Client: My target is a Type II toxin-antitoxin system RelE/ParE family toxin from an unclassified Flavobacterium: MKIKFSKIAQLEYEEIIYYLYDNFGKEKATKFSDLLKQNLKQVKQFPESFSFFQNTDKRKFMVNPYITVIYYVNKDLECVEILNFWFNRSNPEVLLQHL

My starting binder is a nanobody of 126 residues: QVQLVESGGGLVQAGGSLRLSCAASGRTSSLQAMGWFRQAQGKEREFVATITWIFGSTYYTNSVKGRFTISRDDATNTVYLQMNSLKPEDTAIYYCAARDISSRRDPRDESAYDYWGQGTQVTVSS

Structure prediction before any mutation:
Amino acid sequence: MKIKFSKIAQLEYEEIIYYLYDNFGKEKATKFSDLLKQNLKQVKQFPESFSFFQNTDKRKFMVNPYITVIYYVNKDLECVEILNFWFNRSNPEVLLQHL
Amino acid sequence: QVQLVESGGGLVQAGGSLRLSCAASGRTSSLQAMGWFRQAQGKEREFVATITWIFGSTYYTNSVKGRFTISRDDATNTVYLQMNSLKPEDTAIYYCAARDISSRRDPRDESAYDYWGQGTQVTVSS
């Protein structure tokens, strides 16, 4: 199944990478990218392996304790649609990773 | 610590096609994008096309839009440039370039790319 990113998700990812690189350096930004790639590999092979986001038809996975990805499995188009990167509100520092 | 190897260049008649390949090896886990630049004799190196690694978003210089297609194979860390409807003006050395994780930089600027191949010659005869 192929993966597609919404324009909003692409922008959110880029801001997270720039923020991590600028504030914590290359290793922290690379770790985030590697974890995301691992999650995307699993979603591509097993699209329905992660739990639903609340009571919606959207699914979610956590990249790390601070960042959650929201996605939709479009069976008709045979693609996974990455909709948003969303920070968890359980940690004040997650707000700093928005940008 | 990333090595880039281009292949697929050569001589072709105008209107013909070529496919360039660029294989990345070494510590590739942090790559953000790969792309192509070209340098015609007596001119400065110019941007041709780039593809982002995770999103697969593509960017092209205007003179190649609709004729060139950039693509990637994640399994082999390889980027391809399919060049169709070639013109004599496309004659140049084509360089593969790769961008590492960094602060914000313009992906059409060669300063945004950290690793470079040796280049492959493309010659389009009229």

Where do they meet?

Consultant: The site is mostly helical, spanning target residues from Q10 to L40, with I3 and F5 on a neighboring strand. At the start, binder I54 and F55 in CDR2 lie against target F5 and Y13. In CDR3, binder D100 pairs with target K26, I101 rests among target I17, Y21, A29 and T30, and R104 reaches target E15 and Y18. Numbering is sequential along each chain, not an antibody scheme. Every structure and outcome here is a computed prediction, not a laboratory measurement.

Client: Call the best design so far the incumbent, with each replacement made on it. Is the S102T variant worth synthesizing if my goal is tighter binding?

Consultant: No, it is predicted to bind far worse. Binder S102 only grazes target I17, Y18 and Y21, and with threonine there is no reliable placement of the nanobody. The extra methyl group may crowd this spot or bend the loop differently.

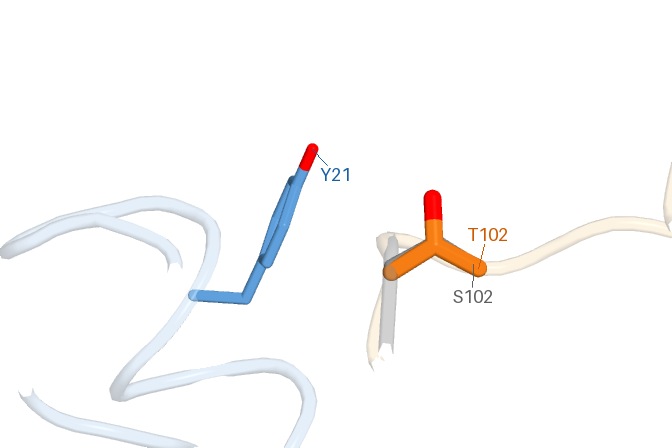
S102T is shown near target Y21, with the old side chain gray, the new one orange and target residues blue. Each close-up shows one of several predicted models, with close polar atoms joined by dashes; the text counts only contacts that most of the models share.

Client: Is binding better after Y59F, or not?

Consultant: Not better; predicted binding is about the same. Neither tyrosine nor phenylalanine at this CDR2 position holds a contact with the target, so the hydroxyl seems to matter little. The starting design remains the incumbent.

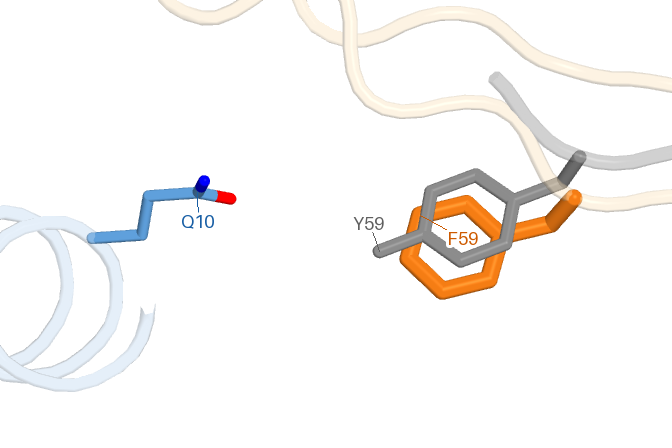
Y59F is shown with target Q10.

Client: Does the I101L variant bind less or more avidly than the incumbent?

Consultant: Far less avidly, by prediction. Binder I101 fits against target I17, Y21, A29 and T30, whereas the leucine variant has no trustworthy bound arrangement. Leucine is just as large but branches farther from the backbone, which suggests that this patch is sensitive to shape.

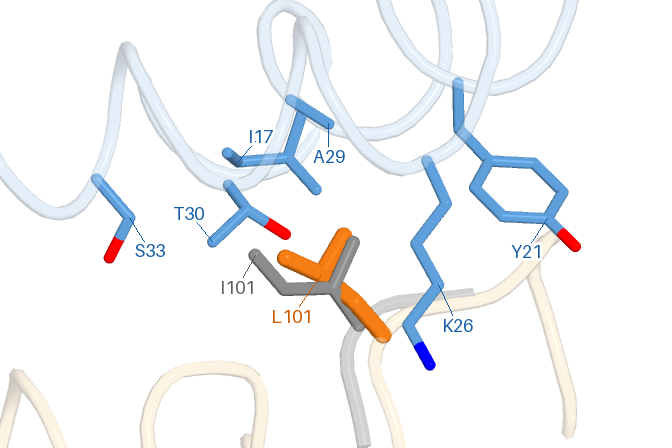
I101L is shown among target I17, Y21, K26, A29, T30 and S33.

Client: Give me a call on W53L: keep, cut, or indifferent?

Consultant: Keep; predicted binding improves, and this becomes the incumbent. Binder W53 in CDR2 only brushes target K37, and leucine makes no lasting contact. Shedding a bulky ring may help the loop settle, but the contacts do not explain the gain.

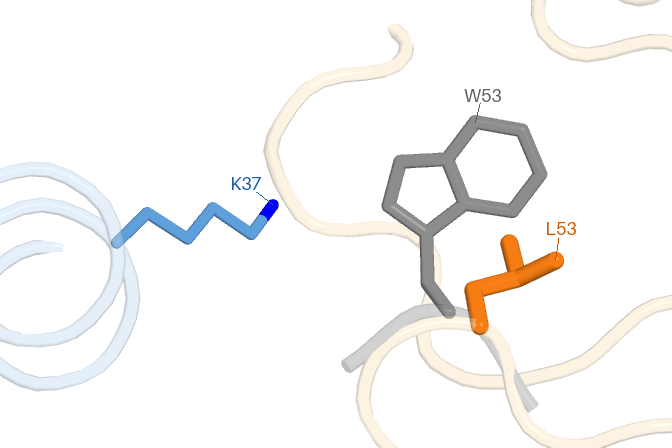
W53L is shown with target K37.

Client: Is the S103N variant worth making for tighter binding?

Consultant: No, it is expected to bind worse. Binder S103 lies against target Y21, and asparagine gives that up. Binder S102 takes over at that ring and R104 pairs with target D22. However, the backbone of binder S29 loses its hydrogen bond to target K37, and binder Q32 and I54 lose their hydrogen bond and packing, respectively, with target Y13. The effect seems to spread beyond CDR3.

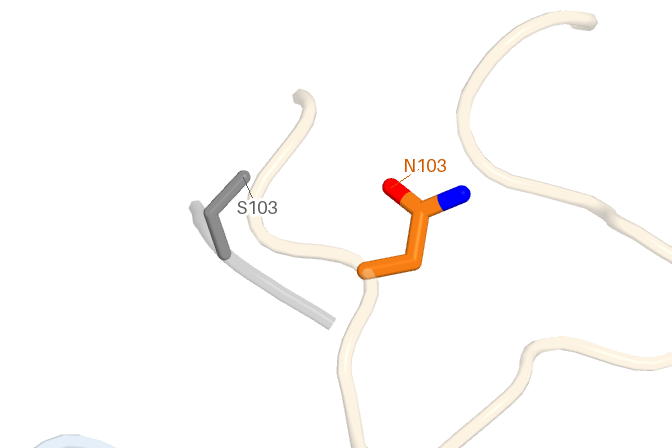
S103N is shown with the old binder laid onto the new pose and no target residue close enough to draw.

Client: Does A112G improve binding, or not?

Consultant: It does not; predicted binding is far worse. Neither residue engages the target, so the effect is presumably indirect, perhaps through the freedom glycine gives CDR3. Binder I101 shifts from target T30 to K26, S102 replaces S103 against target Y21, and R104 gains a salt bridge to target D22. Binder S57 also loses its hydrogen bond to target Q10.

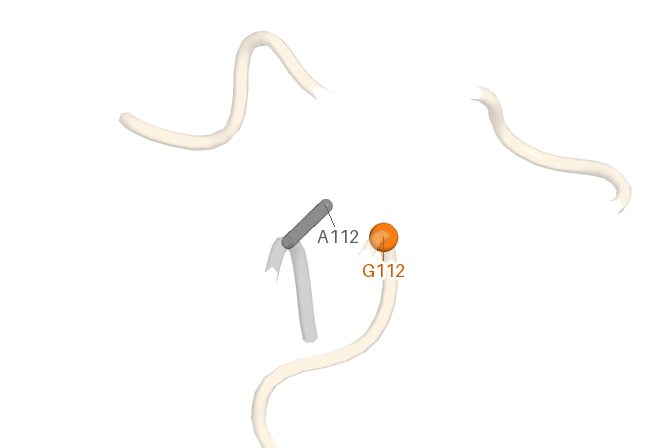
A112G is shown with no target residue close enough to draw.

Client: Would the D100N variant bind less or more avidly than the incumbent?

Consultant: Much less avidly, the prediction says. Binder D100 forms a salt bridge with target K26, and with asparagine the complex has no dependable pose. Asparagine keeps roughly the same size without the negative charge, so the charge is probably what counts.

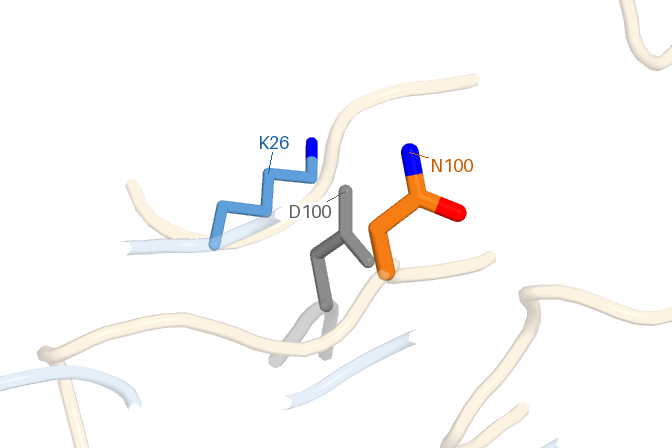
D100N is shown with target K26.

Client: What is your call on T52N: keep, cut, or indifferent?

Consultant: Keep; modelled binding improves, and T52N joins W53L in the incumbent. Neither residue at this CDR2 position has a stable target contact. Elsewhere, binder Q32 gains a hydrogen bond to target S33, S102 settles against target Y21, and I101 trades target T30 for K26. Binder I54 leaves target F5, and S57 loses its bond to target Q10. The benefit may come from reseating the loops.

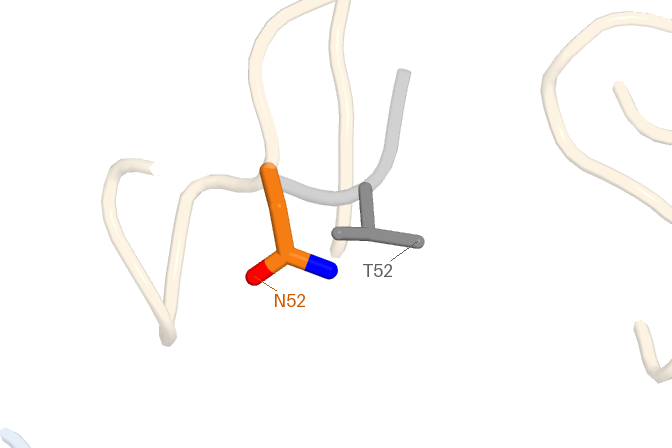
T52N is shown with no target residue near enough to include.

Client: If I want tighter binding, is S103L worth synthesizing?

Consultant: No, its predicted binding is worse. In this incumbent, binder S103 just skims target Y18. Leucine packs against target Y21, but binder R104 loses its salt bridge to target D22, and I101 slips from target K26 back to T30. The added hydrophobic contact apparently does not repay the disturbance to its neighbors.

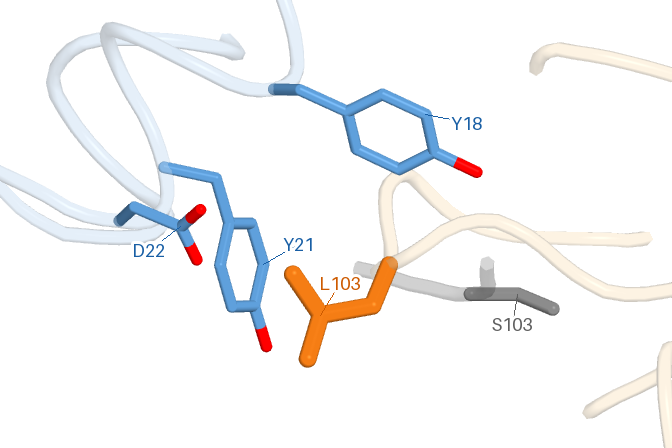
S103L is shown with target Y18, Y21 and D22, the old binder laid onto the new pose.

Client: Is binding better after I101M+R104Y, or not?

Consultant: Not better; it is computed to be worse. Methionine keeps the contacts of binder I101 with target I17, Y21, K26 and A29, and adds T30. Tyrosine stays against target Y18 but cannot replace the salt bridge from arginine to target D22. Binder Q32, I54 and S102 also let go of target S33, K37 and Y21, respectively. The lost charge is a plausible cause, but the blame cannot be assigned to either replacement alone.

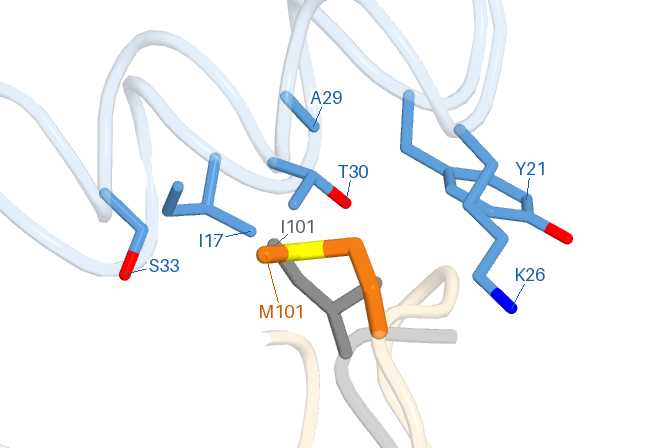
I101M is shown among target I17, Y21, K26, A29, T30 and S33.

Client: Tell me whether the I54L variant binds less or more avidly than the incumbent.

Consultant: Far less avidly, as modelled. Binder I54 lies against target Y13 and K37, while leucine keeps Y13 and reaches target F5 instead of K37. Binder Q32 loses its hydrogen bonds to target Y13 and S33, and I101 comes off target Y21. Moving the branch point may nudge the nanobody out of register.

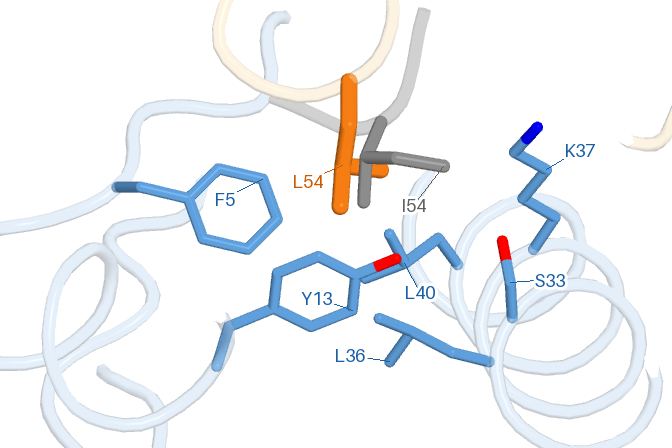
I54L is shown among target F5, Y13, S33, L36, K37 and L40.

Client: Keep, cut, or indifferent on D100W?

Consultant: Cut; predicted binding worsens sharply. Tryptophan can lie along target K26, but it cannot pair with the charge as aspartate does. Binder Q32 again loses target Y13 and S33, and I101 loses target Y21. Together with D100N, this suggests that neither a neutral polar group nor a large ring substitutes for the carboxylate.

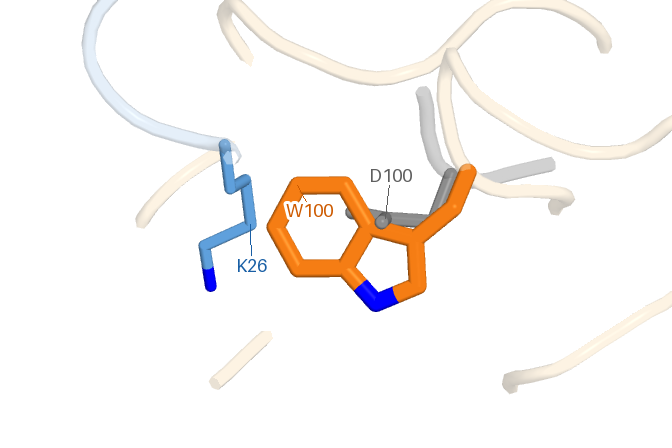
D100W is shown with target K26.

Client: Is the S30G variant worth synthesizing for a tighter binder?

Consultant: No, expect weaker binding. Binder S30 in CDR1 lightly touches target K26 and T30, and glycine retains only the faint contact with T30. The backbone of binder L31 gains a hydrogen bond to target K37, so the contacts hardly explain the decline. A more flexible loop is one possible cost.

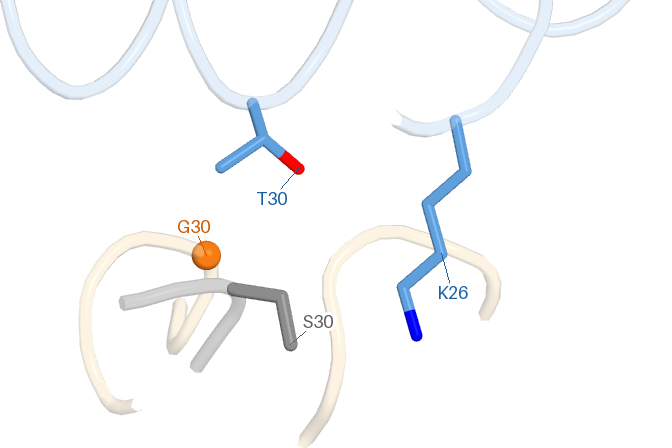
S30G is shown with target K26 and T30.

Client: After Y59V, is binding better or not?

Consultant: Not better; it is essentially unchanged in the prediction. Binder Y59 has only a glancing contact with target Q10, and the shorter valine has no steady one. The ring seems to contribute little, and the incumbent stays.

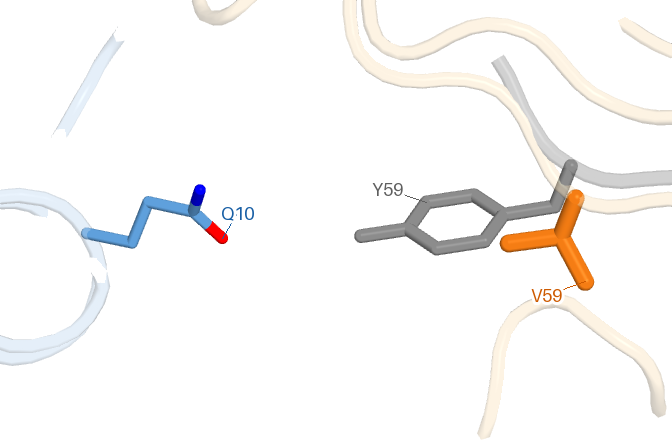
Y59V is shown with target Q10.

Client: Does Y59H bind less or more avidly than the incumbent?

Consultant: About equally avidly, by computation, so it is not carried forward. Histidine also gives up the light touch on target Q10. With phenylalanine, valine and histidine all tolerated, binder position 59 looks peripheral.

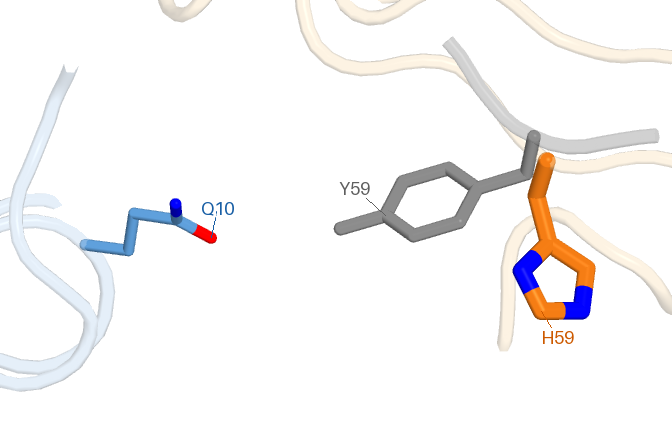
Y59H is shown with target Q10.

Client: Give me a call on S103N+A112G: keep, cut, or indifferent?

Consultant: Keep; predicted binding improves, and both enter the incumbent. Binder S103 only skims target Y18, A112 has no stable contact, and neither new residue holds on to the target. Binder I101 even loses its packing on target Y21, so the contacts do not account for the gain. Each replacement is unfavorable alone in the design lacking T52N. They may compensate for each other or depend on N52, and these variants cannot tell us which.

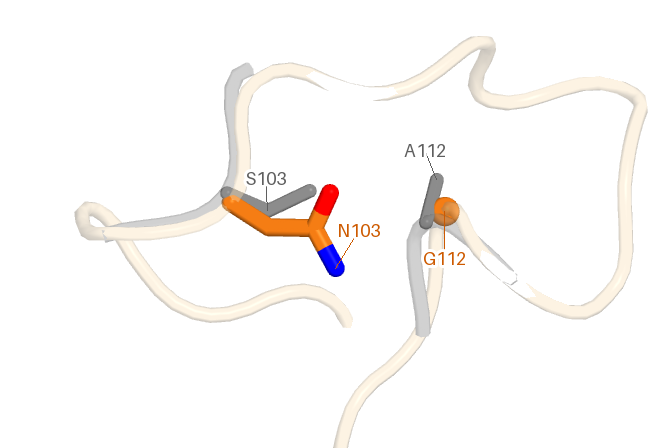
S103N+A112G is shown with no target residue close enough to draw.

Client: Is the I54V variant worth making if I want tighter binding?

Consultant: Probably not; predicted binding looks unchanged, and the incumbent keeps I54. The smaller valine stays against target Y13 but loses K37, which gains a hydrogen bond with the backbone of binder L31. Valine, like isoleucine and unlike leucine, branches at the beta carbon, which may be why it is tolerated.

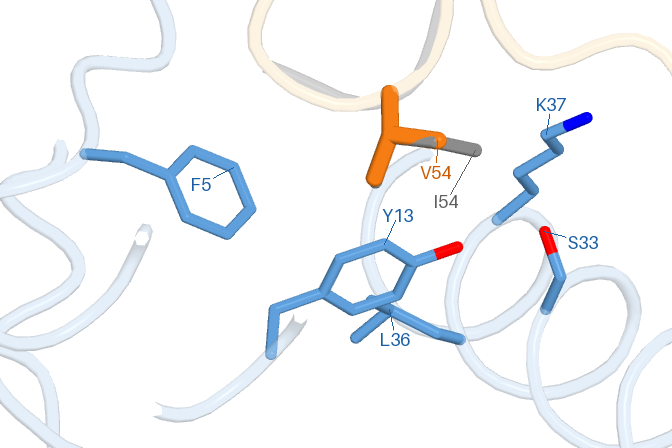
I54V is shown among target F5, Y13, S33, L36 and K37.

Client: Which design is best overall?

Consultant: The one carrying T52N+W53L+S103N+A112G. It is predicted to bind far better than the start, and its interface is modelled with confidence. Its sequence is: QVQLVESGGGLVQAGGSLRLSCAASGRTSSLQAMGWFRQAQGKEREFVATINLIFGSTYYTNSVKGRFTISRDDATNTVYLQMNSLKPEDTAIYYCAARDISNRRDPRDESGYDYWGQGTQVTVSS

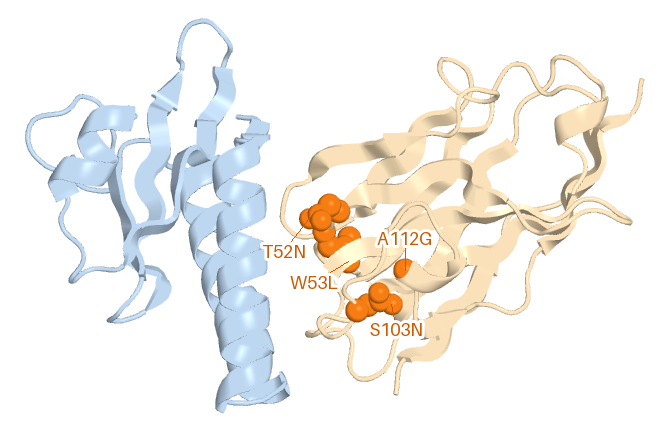
The whole final complex is shown with the target pale blue, the binder pale orange and the side chains that differ from the start as orange spheres.

Client: What does this target want from a binder?

Consultant: The predictions favor well-fitted hydrophobic side chains flanked by polar partners. In CDR2, that means a beta-branched residue at binder position 54 against target Y13. In CDR3, it means isoleucine at 101 against target I17, K26 and A29, a small serine at 102 beside target Y21, and a negative charge at 100 for target K26.

Binder R104 lies on target Y18 and pairs with target D22, though no variant isolates its value. Binder F55 covers target F5, Q10 and Y13, and binder Q32 hydrogen-bonds to target Y13 and S33. Their importance is inferred from contacts alone.

The predictions disfavor leucine at binder 54, 101 or 103, threonine at 102, a neutral residue at 100 and glycine at 30, and they are indifferent to the replacements at 59. The gains come from positions with little direct contact: 52, 53, and 103 together with 112. They favor preserving the contacting side chains and varying the loop residues around them, judging each replacement in the sequence that will carry it.